# Mutating a nanobody against a Sulfitobacter sulfotransferase

A surface that mixes charged and greasy groups poses a chemical problem: a binder must cover the hydrocarbon without stranding polar atoms away from water. The site considered here, on a sulfotransferase family protein from *Sulfitobacter*, is such a surface, a helix bearing alanines and acids beside a loop with aromatic rings. All structures and binding effects below are model predictions, not experimental findings.

Target sequence: MTMAPKTILPPEPAGFADFTRDLAADMGKTGWHFHKSTDGPFDRFQVLGERGCGTNVIRKTVQDALNIKRTEALGWKHGVPNMIALPPTFLTICAVRAPQKWAHSLYKRPWHAAPHVQSLGFVDFLRSPWESYVDKLGHFDGVAPRLHPLGEELQWDRHPITGARYENIFAMRNLKHRALLSLPTRGASVVYVSLDAFNAAPEAFLADLSAAFDLAFTEKGYAPVARRMGNRWTAAVETRAPAPDTWAADDITWMNSQLDSEIETALGFAP

Starting nanobody: DVQLVESGGGLVQPGGSLRLSCAASESSIAGYPMAWYRQGPGEQRELVAVITTASRTNYADSVKGRFTISRDNAKNMVYLLMSNLRPEDTAVYYCNRLFKKPWGQGTQVTVSS

Predicted structure:
Amino acid sequence: MTMAPKTILPPEPAGFADFTRDLAADMGKTGWHFHKSTDGPFDRFQVLGERGCGTNVIRKTVQDALNIKRTEALGWKHGVPNMIALPPTFLTICAVRAPQKWAHSLYKRPWHAAPHVQSLGFVDFLRSPWESYVDKLGHFDGVAPRLHPLGEELQWDRHPITGARYENIFAMRNLKHRALLSLPTRGASVVYVSLDAFNAAPEAFLADLSAAFDLAFTEKGYAPVARRMGNRWTAAVETRAPAPDTWAADDITWMNSQLDSEIETALGFAP
Amino acid sequence: DVQLVESGGGLVQPGGSLRLSCAASESSIAGYPMAWYRQGPGEQRELVAVITTASRTNYADSVKGRFTISRDNAKNMVYLLMSNLRPEDTAVYYCNRLFKKPWGQGTQVTVSS
Repeated sequence: MTMAPKTILPPEPAGFADFTRDLAADMGKTGWHFHKSTDGPFDRFQVLGERGCGTNVIRKTVQDALNIKRTEALGWKHGVPNMIALPPTFLTICAVRAPQKWAHSLYKRPWHAAPHVQSLGFVDFLRSPWESYVDKLGHFDGVAPRLHPLGEELQWDRHPITGARYENIFAMRNLKHRALLSLPTRGASVVYVSLDAFNAAPEAFLADLSAAFDLAFTEKGYAPVARRMGNRWTAAVETRAPAPDTWAADDITWMNSQLDSEIETALGFAP
Repeated sequence: DVQLVESGGGLVQPGGSLRLSCAASESSIAGYPMAWYRQGPGEQRELVAVITTASRTNYADSVKGRFTISRDNAKNMVYLLMSNLRPEDTAVYYCNRLFKKPWGQGTQVTVSS
């Protein structure tokens, strides 16, 4: 058996094992974790995360309830976080979701997926390369239209180092989550929150966030979101096979074989 | 549902202190963030203090340094210790789970010389 050449990555910084252990413990307990690298004050926040992880509902909830302003300055929320520098007054909120629920949701509403990806049945969708395109300019605020023309490939959704398309959605997940886990090493104050935990106890999340980062509540406070956040997803193809009610064992085995188990464990998701 | 009864209000001179109590029944408060609110004459209800399930706290700027929220989960109680009271602290004070309605009767605090 021949091992494939490894991509050279920077060494793990000191304290990273402690960080991931503490992260996993908190994610298993409450479903969120707070890493505070600076003392504040915190004046801006951005929610980052993959499609299907609740980035819009979490952003709206925080924006409404806490005295901190939304920003898009850290780049595209679904992209790979690769900023050169992070202001010490920024709070980065990383929305994550258990991998089977995430993949299921992505198949049902494959935001930005190229039409040929949208045409795949579920089994092939889990196993085929991922490709995105610019389906609507408003989805990519902050980038000039000549840089991402309507109908063209969204190259920001390629591997940021090699330029290759992700071989499947789980390869994409692995890289994007590894990048989210790198934020503490950049000196960022970072929040990790699972969508399911947020939905189960949004008031507890807001109370913990307020206390951890000394954020005042607004007069509006929290109320459940009455309407679905964001635009409706609309397929670019005429027909799509429905998602299965339950996953076949082979599909679960495939997913688990493709996930980075160390990253999933660090985020509190048991395989 | 948790049932909450506030007490401990009264008339006090500026600079004085009061301790408000919130007795919970029917259900434990241990799993919920708890808060004190107040509503002054002709004013909207204002969030004053929050305590998390792990007993971490945060306060409105107007009371920071003067008010202390605490909880005793074993006794199913929440407290608000108010010190260095000012006339503008005059309000009906309410205890509840953070962001939850309906409100109880509250307890009146009047700060007047």

Numbering is sequential along each chain rather than by an antibody scheme, so residues above 200 are always the target's.

Initially, the binder's P33 (CDR1) and T52 (CDR2) rest on the helix around A207, while L47 (framework), V50 (CDR2), and L98 and F99 (CDR3) gather around F217 in the loop. N58 (CDR2) supplies hydrogen bonds, and K64 (framework) and K100 (CDR3) form salt bridges with D214 and E203, respectively. Each round mutates the incumbent, the best design so far.

## Round 1: S to D at position 55

The variant with S to D at position 55 is predicted to be about as good a binder as the incumbent. Neither residue at this CDR2 position holds a steady contact, so the new charge probably stays in water. F99 loses its contact with the target's L206 without evident cost, and the starting design stays.

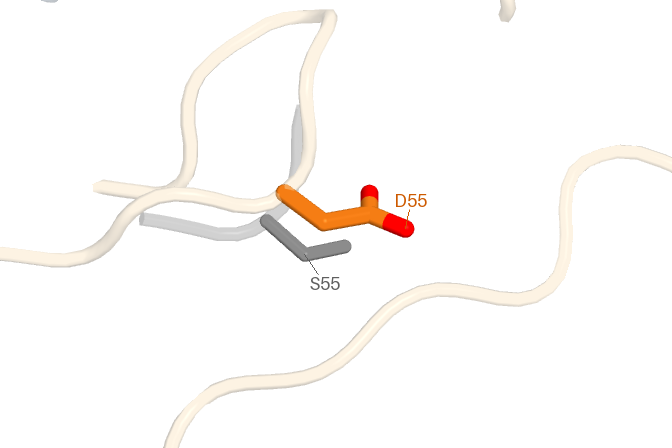
S to D at position 55, with the old side chain gray and the new one orange; target residues, blue in these close-ups, are too distant to appear. These views use one predicted model apiece and draw its polar contacts as dashes; the text goes by what most predictions agree on, which may be fewer bonds.

## Round 2: T to R at position 52

After T to R at position 52, modelled binding moves sharply downward. Threonine sits against the target's A207, whereas the arginine variant cannot be placed with confidence. The likely difficulty is fitting a long, charged chain where a short one lies against the helix.

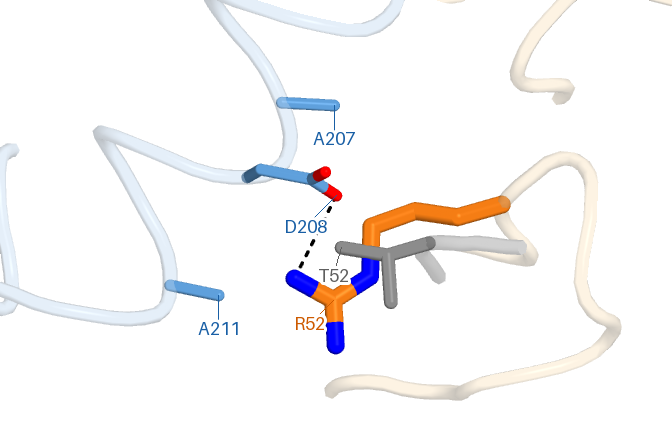
T to R at position 52, with target residues A207, D208 and A211.

## Round 3: F to H at position 99

F to H at position 99 greatly hurts predicted binding. The phenylalanine lies among the target's E203, L206, F217, G221 and Y222; with histidine, no reliable complex emerges. A smaller, more polar ring is presumably a poor match for this largely nonpolar hollow.

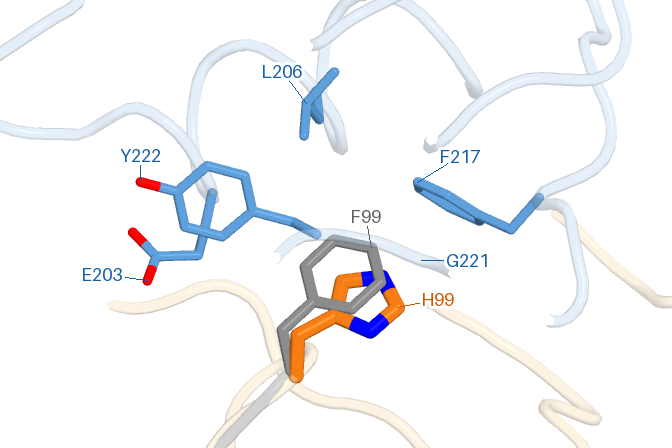
F to H at position 99, overlaid on the incumbent's pose, with target residues E203, L206, F217, G221 and Y222.

## Round 4: N to I at position 58

The variant with N to I at position 58 is predicted to bind the target better. Asparagine hydrogen-bonds to S210 and to the backbone of S210 and L215; isoleucine instead packs against S210, A211 and F217. The binder's R56 gains packing and a backbone hydrogen bond at A211, while the K64 salt bridge disappears. In this setting, the new contacts apparently outweigh those lost. The variant becomes the incumbent.

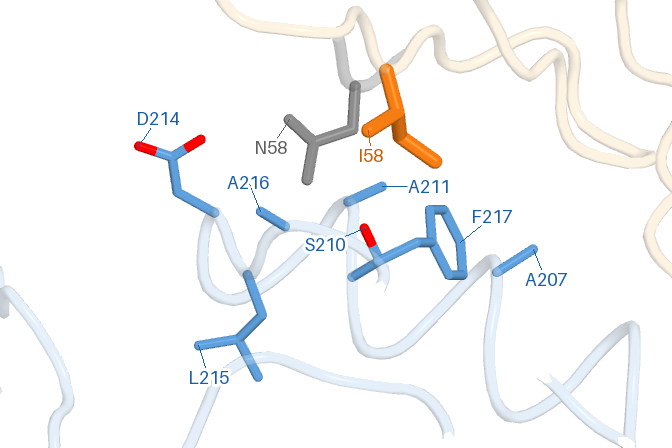
N to I at position 58, with target residues including S210, A211, L215 and F217.

## Round 5: R to H at position 56, I to H at 58, F to L at 99

Compared with the incumbent, the binder carrying these three mutations shows a large loss of predicted affinity. No dependable pose remains. R56's hold on A211, I58's nonpolar packing and F99's ring are all altered at once, so the blame cannot be divided.

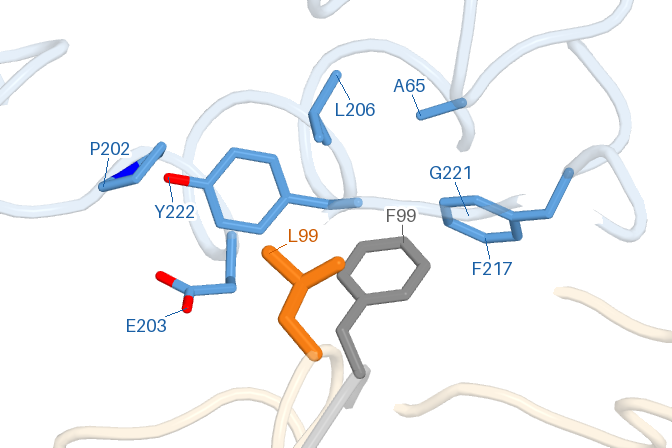
F to L at position 99, overlaid on the incumbent's pose, with target residues including L206, F217 and Y222.

## Round 6: V to I at position 50, I to G at 58, L to Y at 98

Set against the incumbent, this triple variant is expected to bind far more weakly. All three original side chains touch the target's F217, and the variant's placement is uncertain. Enlarging two and removing the third may spoil the fit around that ring, though no mutation is tested alone.

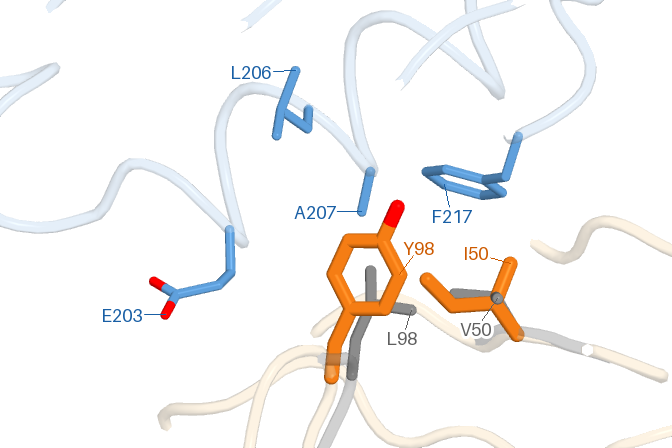
L to Y at position 98 and V to I at 50, overlaid on the incumbent's pose, with target residues E203, L206, A207 and F217.

## Round 7: T to I at position 52, I to M at 58, F to H at 99

The variant combining these mutations is a far worse predicted binder than the incumbent. It has no credible docked arrangement. Histidine at 99 was damaging by itself in round 3 and could suffice here, which leaves isoleucine at 52 and methionine at 58 unjudged.

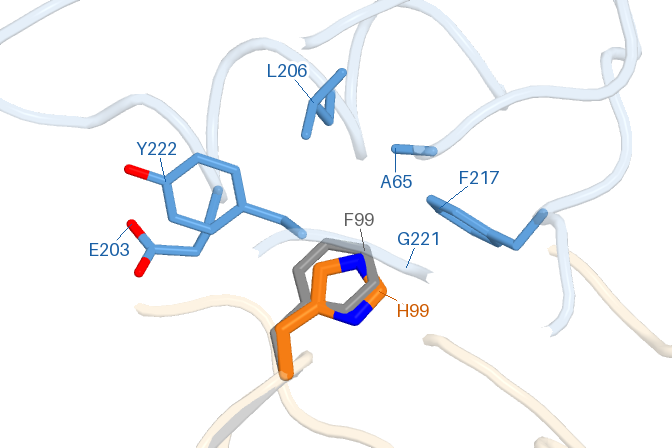
F to H at position 99, overlaid on the incumbent's pose, with target residues including L206, F217 and Y222.

## Round 8: T to S at position 57

After T to S at position 57, computed binding moves neither up nor down appreciably. Neither residue at this CDR2 position engages the target steadily, so the lost methyl group seems to matter little. The incumbent keeps its threonine.

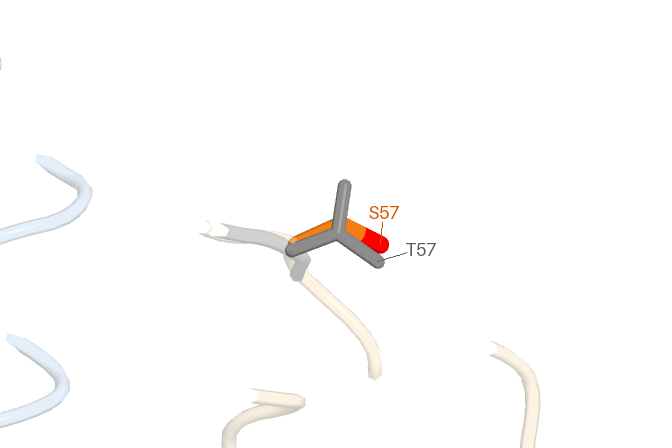
T to S at position 57, with no target residue near enough to draw.

## Round 9: L to P at position 98

L to P at position 98 severely hurts modelled binding. Leucine spans the target's A207 and F217, while the proline variant finds no convincing pose. Proline has less reach and restricts the backbone, so it may also displace the neighboring F99.

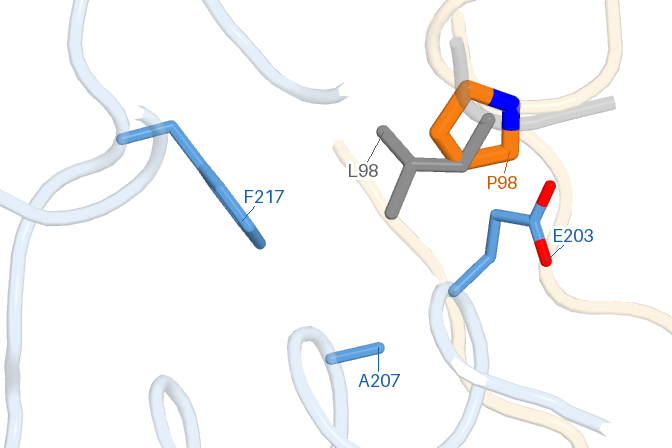
L to P at position 98, overlaid on the incumbent's pose, with target residues E203, A207 and F217.

## Round 10: T to F at position 52

The variant with T to F at position 52 is predicted to bind much worse. Threonine's contact with A207 gives way to an unresolved binding mode. Since a charged and a nonpolar replacement have both fared badly, their shared bulk is the likelier cause.

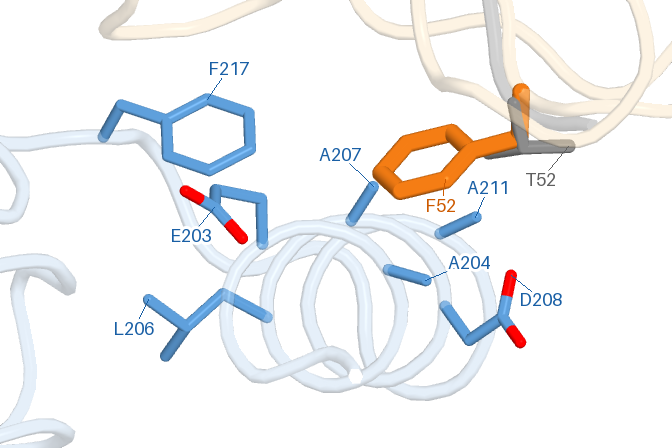
T to F at position 52, overlaid on the incumbent's pose, with target residues including A204, A207, D208 and A211.

## Round 11: R to Q at position 56

Relative to the incumbent, the binder carrying R to Q at position 56 shows essentially no change in predicted affinity. Glutamine still packs against the target's A211 but lacks arginine's hydrogen bond to its backbone. That bond and the positive charge both appear dispensable. The incumbent is retained.

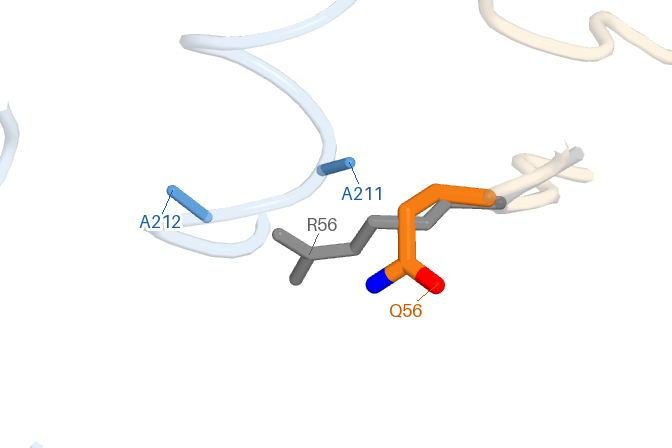
R to Q at position 56, with target residues A211 and A212.

## Round 12: P to R at position 33, I to L at 58, F to L at 99

Between this triple variant and the incumbent, the variant is computed to bind far more weakly. It yields no trustworthy complex. Arginine might crowd the helix where proline meets E203, A204 and A207, and leucine might underfill the space left by F99, but the effects are inseparable.

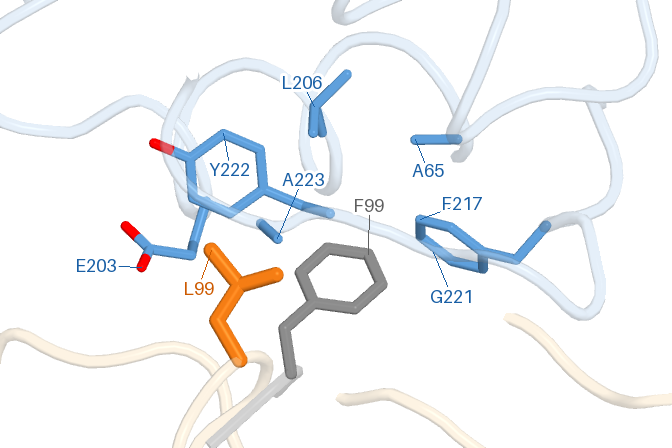
F to L at position 99, overlaid on the incumbent's pose, with target residues including L206, F217 and Y222.

## Round 13: R to K at position 56

The variant with R to K at position 56 is a better predicted binder than the incumbent. Lysine keeps the charge but only grazes the target's A211, giving up arginine's packing and hydrogen bond. The contacts do not explain the gain. Lysine is carried forward alongside I58.

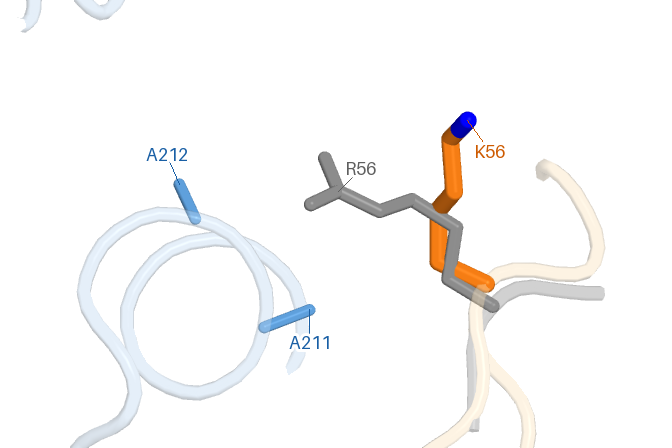
R to K at position 56, with target residues A211 and A212.

## Round 14: T to I at position 53, T to S at 57, I to N at 58

With these three CDR2 mutations, modelled binding moves upward. I53 and S57, replacing residues without steady contacts, brush A204 and A211, respectively. Position 58 gives up isoleucine's packing on A207, A211 and F217, but still lies against S210 and regains the hydrogen bonds to S210 and L215. The K64 salt bridge with D214 also returns.

No single mutation can be credited. Read with round 4, the result suggests that the merit of asparagine or isoleucine at 58 may depend on its neighbors. All three mutations enter the incumbent.

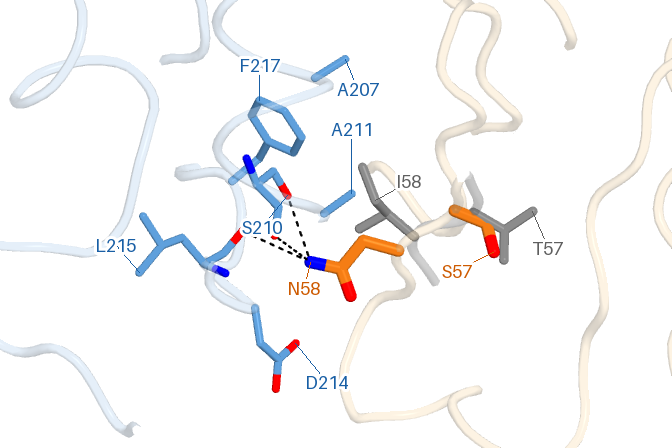
I to N at position 58 and T to S at 57, with target residues including S210, A211, D214 and L215.

## Round 15: F to Y at position 99

F to Y at position 99 badly hurts predicted binding. Phenylalanine here contacts E203, F217, G221 and Y222, but the tyrosine variant has no well-defined pose. The hollow may offer neither room nor a partner for the added hydroxyl.

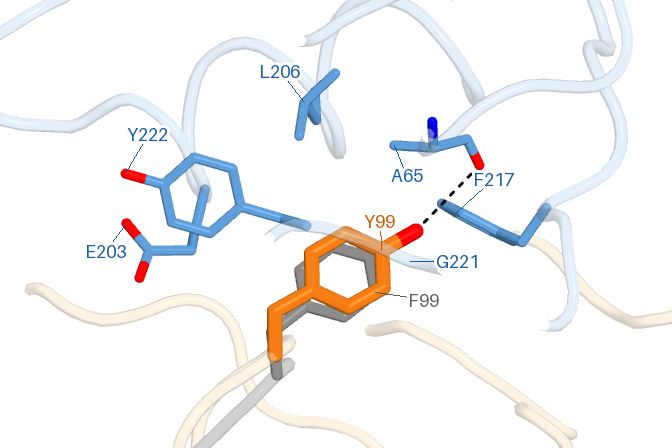
F to Y at position 99, with target residues including E203, F217, G221 and Y222.

## Round 16: F to H at position 99

The variant with F to H at position 99 is expected to bind far worse. As in round 3, phenylalanine's packing is lost to an uncertain placement. The remodelled CDR2 evidently does not compensate for a polar ring here.

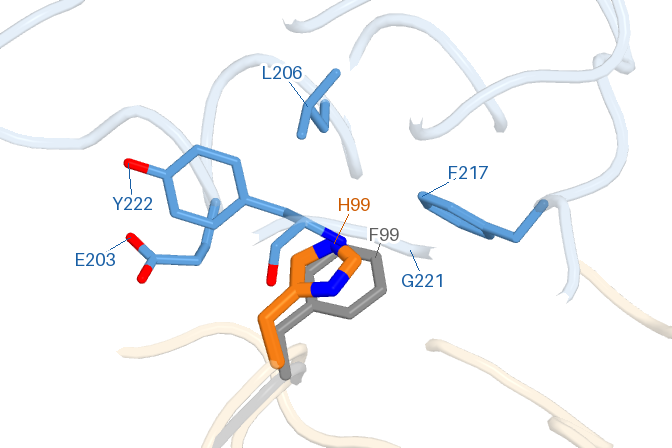
F to H at position 99, overlaid on the incumbent's pose, with target residues E203, L206, F217, G221 and Y222.

## The resulting design

The best design is that of round 14: DVQLVESGGGLVQPGGSLRLSCAASESSIAGYPMAWYRQGPGEQRELVAVITIASKSNYADSVKGRFTISRDNAKNMVYLLMSNLRPEDTAVYYCNRLFKKPWGQGTQVTVSS

It differs from the start by T to I at position 53, R to K at 56 and T to S at 57. Its interface is modelled with confidence, and its predicted binding is far better than the starting design's. None of the three new side chains makes a firm contact, so their benefit may be indirect.

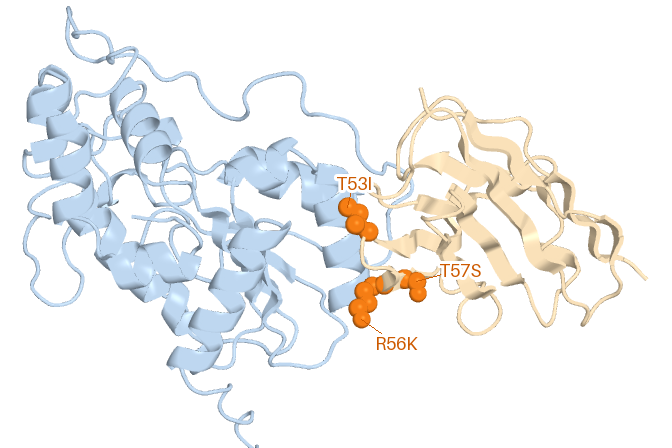
The final complex, with the target pale blue, the binder pale orange and the side chains that differ from the start as orange spheres.

## What this target asks of a binder

The predictions favor phenylalanine at binder position 99, against the target's F217, G221 and Y222, and leucine at 98, against A207. They favor a compact residue such as threonine at 52, against A207 and D208. P33 on the helix, L47 and V50 on F217, and the salt bridges from K64 and K100 complete the interface, although none is mutated alone.

Position 58 accommodates either hydrogen-bonding asparagine or nonpolar isoleucine, with asparagine in the best combination, alongside I53 and S57. Lysine is preferred at 56, while 55 and 57 tolerate the small changes tried. The predictions argue against bulk at 52, proline at 98 and polar rings at 99.